# Notes on a helical minibinder for the Alteribacter C1q domain-containing protein

Target, C1q domain-containing protein from Alteribacter: MGILMMPVYGSMTSTPNLEVDVDTDDNVDFTVEGPAQGVVLNTADDSITIETQGVYTVTFSTVALIFNNAESTDLTFNISINGSSVTLSQVRSSPFGEDSPEDSIRTTISRVDHFFLNEGDVIRVLCTSATDNAFYVNASLTVTKVGF

Starting binder, 73 residues: NNPFAHLSEPAQRKARRRERRIARLVRKAQRARKAQLRLMAQPGPSGATRRRARRNSHFYLFNLRVLRAERAQ

Backbone model:
Amino acid sequence: MGILMMPVYGSMTSTPNLEVDVDTDDNVDFTVEGPAQGVVLNTADDSITIETQGVYTVTFSTVALIFNNAESTDLTFNISINGSSVTLSQVRSSPFGEDSPEDSIRTTISRVDHFFLNEGDVIRVLCTSATDNAFYVNASLTVTKVGF
Amino acid sequence: NNPFAHLSEPAQRKARRRERRIARLVRKAQRARKAQLRLMAQPGPSGATRRRARRNSHFYLFNLRVLRAERAQ
Repeated sequence: MGILMMPVYGSMTSTPNLEVDVDTDDNVDFTVEGPAQGVVLNTADDSITIETQGVYTVTFSTVALIFNNAESTDLTFNISINGSSVTLSQVRSSPFGEDSPEDSIRTTISRVDHFFLNEGDVIRVLCTSATDNAFYVNASLTVTKVGF
Repeated sequence: NNPFAHLSEPAQRKARRRERRIARLVRKAQRARKAQLRLMAQPGPSGATRRRARRNSHFYLFNLRVLRAERAQ
């Protein structure tokens, strides 16, 4: 007799192709729900809520668009669990130097992590550092339960 | 006076965040234009000065587009 295990997954994205301004300590603004089973998606709260405990793969990706018009540049994100950033989940774009000849740069930054998550855990993506010249485009957050 | 009183608490928080972002984008656009005008008023700009003026102009126009697109959402 086999055991039938229902897949548990969910995803959200920012508005397609919209360049989004963000401040330090803001959450990424997820406006589009993807397919979901066994988690709760909430675009009003920019969150995915976990319904069953276990090991999850959590994937975040975005394009970082940074203009070369300031002395410093930085765009940094971390996974947030229940409002607290996960220090070891950082993704960052900090193009070097304002003497670079480019007017702006677009780079894709991404991170994949495994976390043990509990029922009721609320997953967001937190901007932990942003200079005034930084935007994100096409942000995507996905969770998939892969273990117990 | 709370213009978002009809929304749920999470939706109110998101709406207020959007308004702060719009206000921030307006300030960024105003600062970029002021900086551009100051650079244009200086005598004989160097190549680096010209590159900065071009970057500021591009940034200013981009911020205005972003501001308008986000308000329309």

Nothing here was measured: the structures are predicted, and each verdict on binding is a calculation, based on how a structure prediction model rated the interface.

## Helix 2 and the F67/F135 patch

The first mutant carried S57Y, on helix 2 of the binder. S57 made no steady contact with the target. The calculation put the mutant level with the starting design, which stayed the running best. Y57 found no steady partner either, although binder R52 now rested against target N68. A larger aromatic side chain probably matters little where it doesn't reach the target.

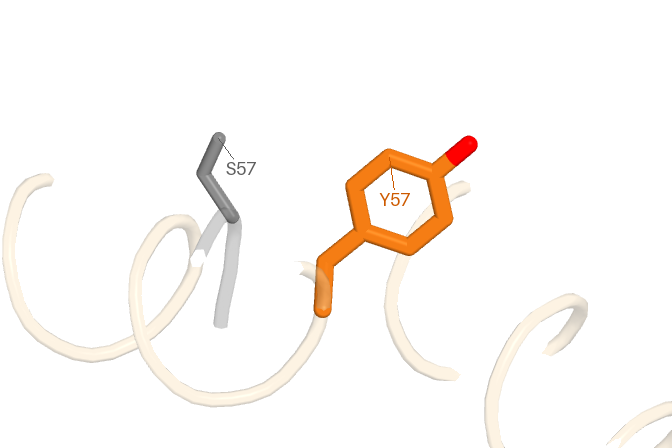
S57Y, with the old side chain in gray and the new one in orange; no target residue, which would be blue, is close enough to be drawn. Each close-up shows one of several predicted models, with close polar atoms joined by dashes; the description keeps to bonds found in a majority of the models.

Next came F59S, also on helix 2. F59 lay against two aromatic target residues, F67 and F135. Predicted affinity fell, and the substitution was dropped. The model gave no reliable placement for S59, so its new contacts can't be read. The likely reason is that serine is too small and polar to replace a phenyl ring beside two other phenylalanines.

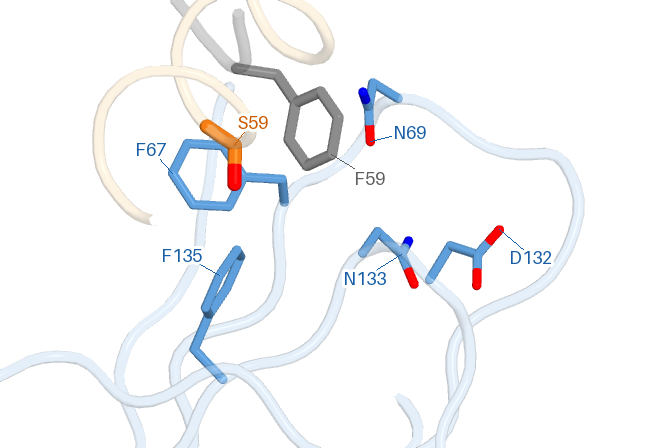
F59S, with the variant laid onto the earlier design's pose, near target F67, N69, D132, N133 and F135.

## The start of helix 1, by D45

P10R changed a residue near the start of helix 1. P10 touched target D45, but proline has no charge to offer an aspartate. The modelled interaction got much stronger, and P10R entered the running best. R10 still lay against D45 and now formed a salt bridge with it. Binder R55, over on helix 2, also gained contact with target N69 and a side-chain H-bond to the backbone of P101. The new positive charge facing D45 plausibly accounts for part of the gain.

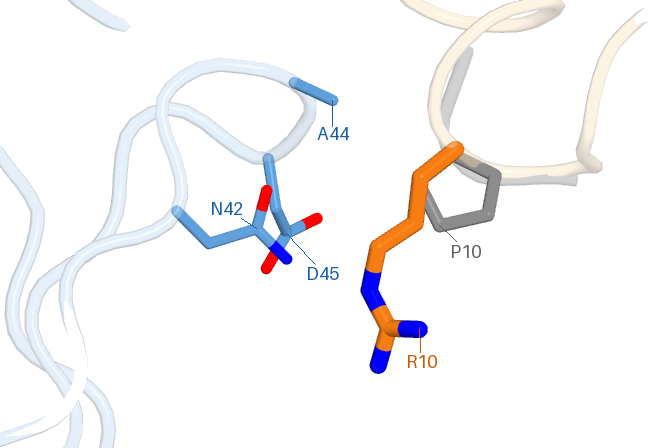
P10R beside target N42, A44 and D45.

## F59 and R10 in paired substitutions

The next mutant combined F59G + Q73V. In the running best, F59 contacted target F67, N69, N133 and F135, while Q73, in the loop at the binder's end, only grazed T15 and L18. The pair was strongly disfavored by the calculation and went no further. Neither new residue was placed reliably. Glycine has no side chain to fill the space of F59, which fits the drop, but the share owed to Q73V is unknown.

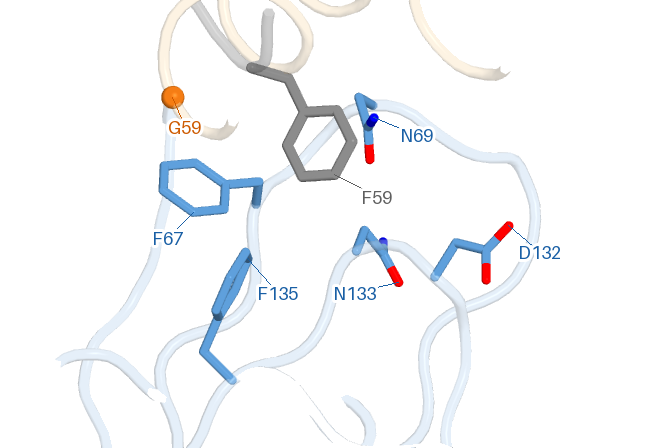
F59G, from the F59G + Q73V mutant, near target F67, N69, D132, N133 and F135.

R10Q + F62M then altered both helices. R10 held its salt bridge with target D45, and F62, on helix 2, was in contact with E19, L65, F67 and F135. Predicted affinity fell sharply, so the running best was unchanged. Neither Q10 nor M62 had a dependable position in the model. Glutamine can't form a salt bridge and methionine isn't aromatic, so either change could have hurt; this mutant alone can't separate them.

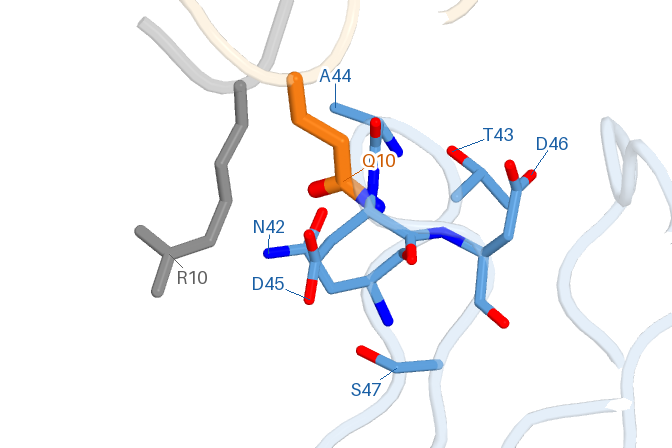
R10Q, from the R10Q + F62M mutant, laid onto the earlier design's pose near target N42, T43, A44, D45, D46 and S47.

## The far part of helix 2, around E19 and V20

E70Q removed a negative charge from helix 2. E70 had only marginal contact with target V20. The mutant was disfavored by the calculation, and E70 was kept. On paper Q70 did more than E70, since its side chain H-bonded to the backbone of target E19. Elsewhere, binder K28 and N56 gained contacts with D21 and N69, while binder H58 lost its H-bond to D103. These contacts don't clearly explain the fall.

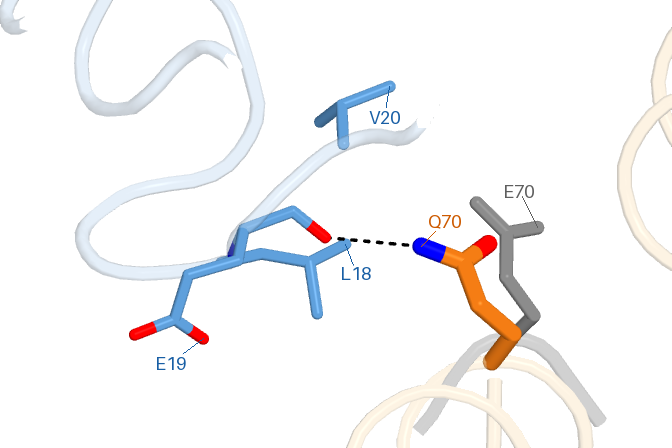
E70Q beside target L18, E19 and V20.

F62M was then tried by itself. F62 still sat among target E19, L65, F67 and F135. Predicted affinity dropped by a large margin, and the phenylalanine stayed. M62 again lacked a trustworthy position. Methionine is hydrophobic too, so greasiness alone seems not to be enough here; the aromatic ring probably matters. This also shows that F62M could account for a large loss in the earlier pair, though R10Q remains untested alone.

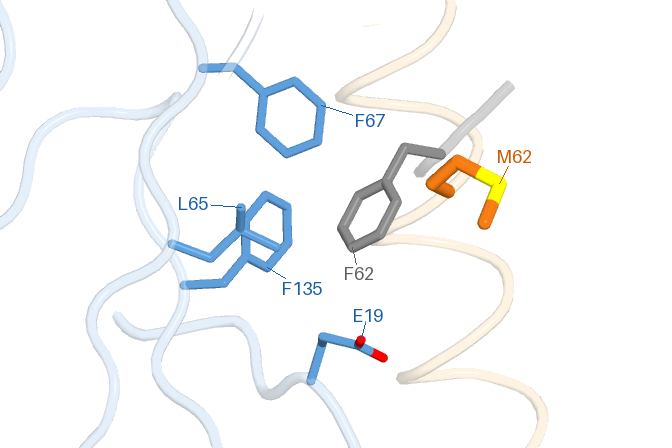
F62M, with the variant laid onto the earlier design's pose, near target E19, L65, F67 and F135.

## The charged face of helix 1

K14E reversed a charge on helix 1. K14 formed salt bridges with target D29 and D46, H-bonded through its side chain to the backbones of F30 and T43, and touched A44. The modelled interaction became far weaker, and K14 was retained. E14 kept only a slight contact with A44, and binder R10 and R13 lost their contacts with D45. Binder R17 and R24 picked up some new ones, evidently not enough. Placing a negative charge near target aspartates most likely causes repulsion.

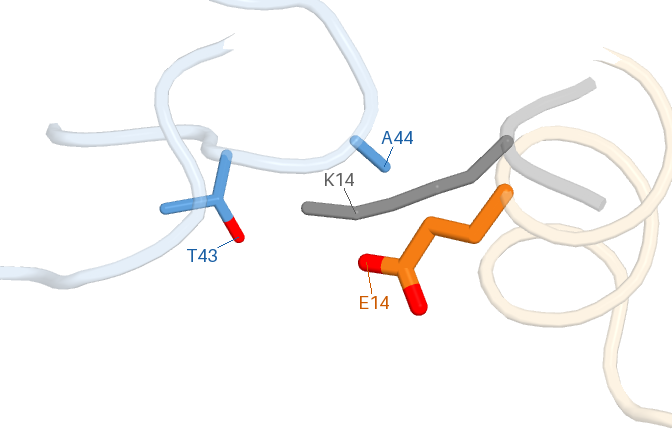
K14E, with the old binder laid onto the new pose, beside target T43 and A44.

R31A + F62Y came next. R31, further along helix 1, made a salt bridge with target D132, and F62 held the same hydrophobic contacts as before. The calculation disfavored the pair heavily, so it wasn't adopted. Neither A31 nor Y62 was positioned with confidence. Alanine gives up the charge and tyrosine brings a hydroxyl into a largely hydrophobic spot, but the pair doesn't show which change did the damage.

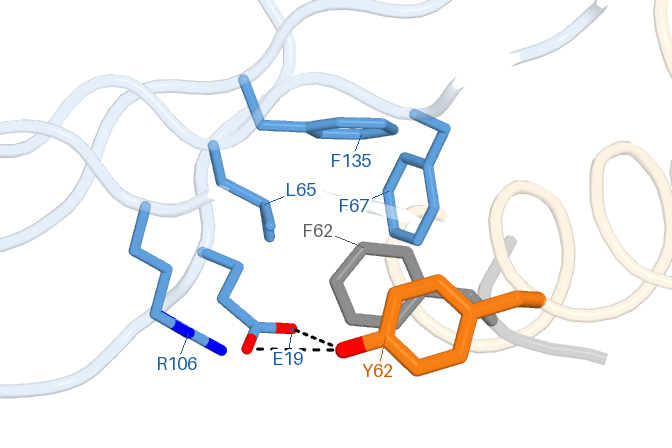
F62Y, from the R31A + F62Y mutant, near target E19, L65, F67, R106 and F135.

## Helix 2 by N69 and D103

N56F placed an aromatic residue on helix 2, where N56 had just brushed target N69. Predicted affinity rose, and N56F joined P10R in the running best. F56 lay against N69, while binder R55 gave up its own contact with that residue. The larger side chain probably covers N69 better than asparagine did.

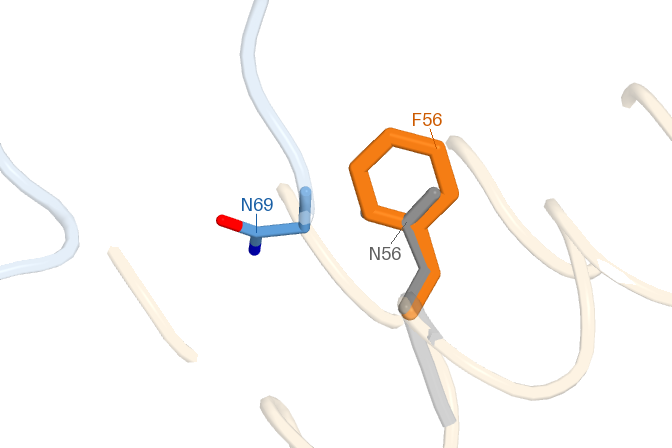
N56F beside target N69.

H58R followed, two positions along. H58 H-bonded to target D103. The outcome was roughly a tie, and H58 stayed. R58 rested on D103 and formed a salt bridge with it. Binder R55 had already paired with D103 in the starting design, so a further positive charge there may add little.

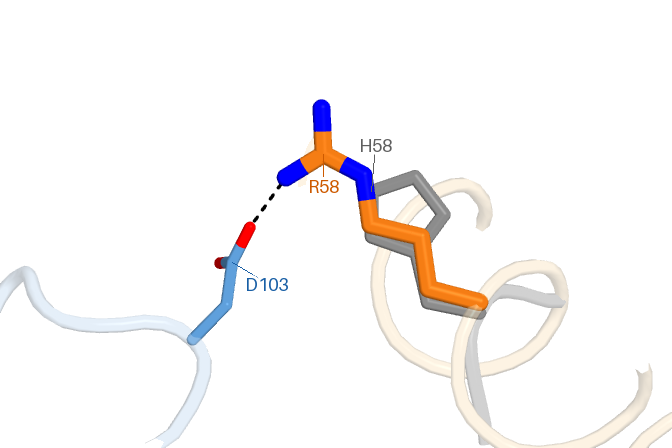
H58R beside target D103.

## Helix 1 along D21, D23 and D26

R24N tested the acidic stretch of the target. R24 formed salt bridges with D21, D23 and D26. The calculation saw no real difference, and R24 remained. N24 H-bonded to D21 and D23 instead. Nearby, binder R20 gained a salt bridge with D23, L25 reached F135 and V66 reached E19. Those contacts may have made up for the lost charge.

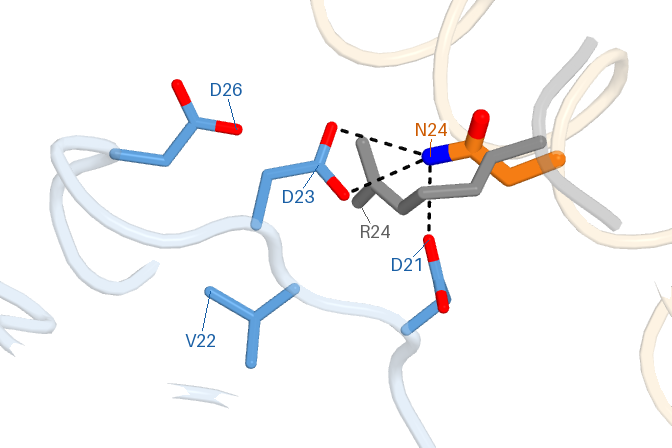
R24N beside target D21, V22, D23 and D26.

R24K + F59V changed the same position together with the helix 2 phenylalanine. R24 had the salt bridges just described, and F59 touched F67, N69, N133 and F135. Predicted affinity fell, so the running best stood. K24 still paired with D21 and D23, and with D132 in place of D26, whereas V59 reached only F67. The smaller, non-aromatic valine is the likelier culprit, but no mutant tested R24K or F59V alone.

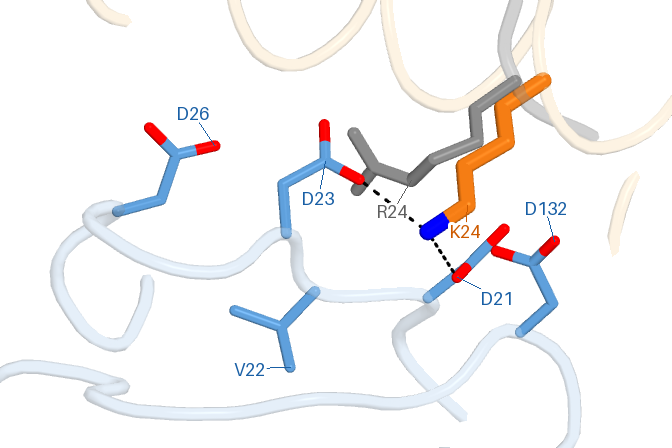
R24K, from the R24K + F59V mutant, beside target D21, V22, D23, D26 and D132.

L25K put a charge at the neighboring position. L25 lay against target D21. The modelled interaction weakened greatly, and the leucine was kept. K25 did form a salt bridge with D21 and touched D132, but binder R13 lost its salt bridge with D45, and R17 lost contacts with D26 and D29. One more lysine in an already basic helix may disturb its neighbors more than it helps.

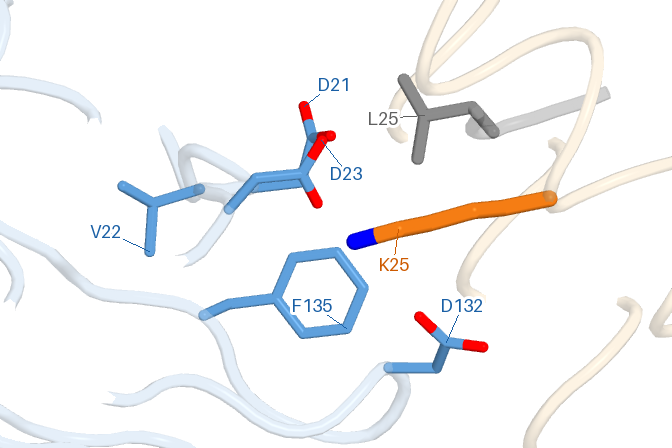
L25K beside target D21, V22, D23, D132 and F135.

## N69, D45 and D132 revisited

F56Y kept an aromatic ring at position 56, where F56 rested on target N69. Predicted affinity barely moved, and F56 stayed. Y56 touched N69 in the same way, so the added hydroxyl seems to matter little.

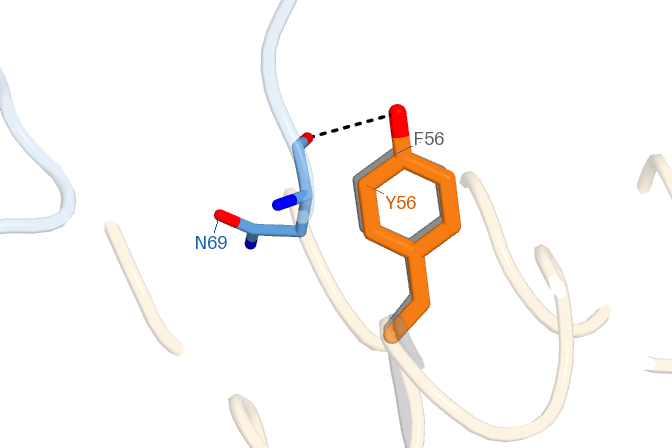
F56Y beside target N69.

R10P + Q36Y returned position 10 to its original proline and changed Q36, on helix 1. R10 was touching target D45, and Q36 had no steady contact. The pair was favored by the calculation and became the running best. P10 still touched D45, while Y36 made no steady contact with the target. The contacts don't explain the gain, and the two substitutions weren't separated.

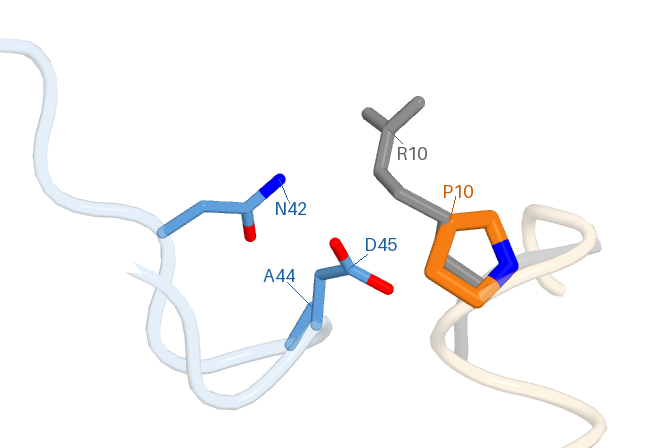
R10P, from the R10P + Q36Y mutant, beside target N42, A44 and D45.

R31H took up the D132 contact once more. R31 formed a salt bridge with that aspartate. The result was about even, and R31 was kept. H31 made no steady contact with the target, so this salt bridge is probably not essential.

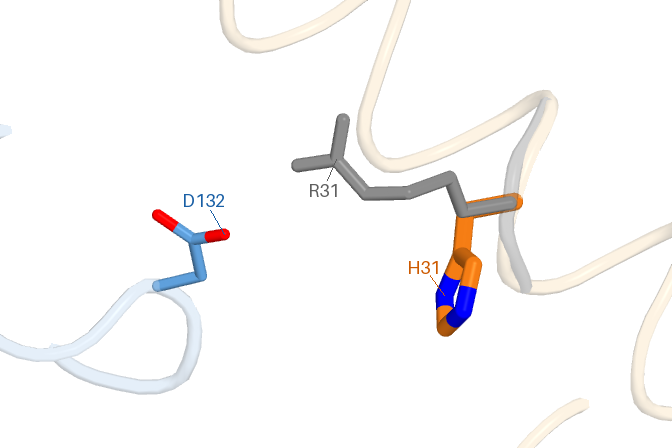
R31H beside target D132.

The overall best is therefore the R10P + Q36Y mutant. It differs from the starting design by N56F and Q36Y, and its predicted affinity is far higher.

Best design: NNPFAHLSEPAQRKARRRERRIARLVRKAQRARKAYLRLMAQPGPSGATRRRARRFSHFYLFNLRVLRAERAQ

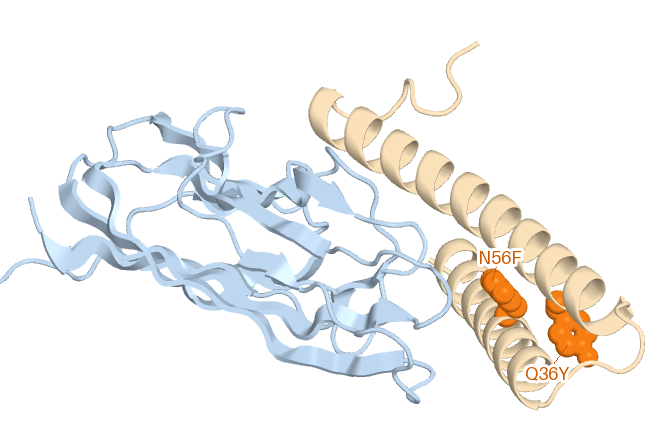
The whole final complex, with the target in pale blue, the binder in pale orange and the side chains that differ from the start as orange spheres.

## What this target wants from a binder

The predictions favor a two-part interface: a basic helix 1 against the target's aspartates, and an aromatic helix 2 against F67 and F135.

On helix 2, F62 is the clearest requirement. Methionine alone cost a great deal, and tyrosine failed too, though alongside R31A. Position 59 also calls for phenylalanine: serine was worse, and glycine and valine lost in pairs. Position 56 suits an aromatic ring against N69, with phenylalanine and tyrosine about equal. Position 58 accepts histidine or arginine near D103. E70 is best left alone, even though its contacts don't say why.

On helix 1, K14 should stay positive, facing D29 and D46, and L25 should stay leucine, since more charge isn't always better. R24 and R31 look more tolerant: R24N and R31H were both neutral, while R24K and R31A were tried only in losing pairs. Position 10 depends on context. Arginine beat proline early on, yet proline returned in a winning pair with Q36Y, whose own effect is unknown.

What the predictions advise against is acidic residues facing the target's aspartates, and small or non-aromatic replacements for F59 and F62.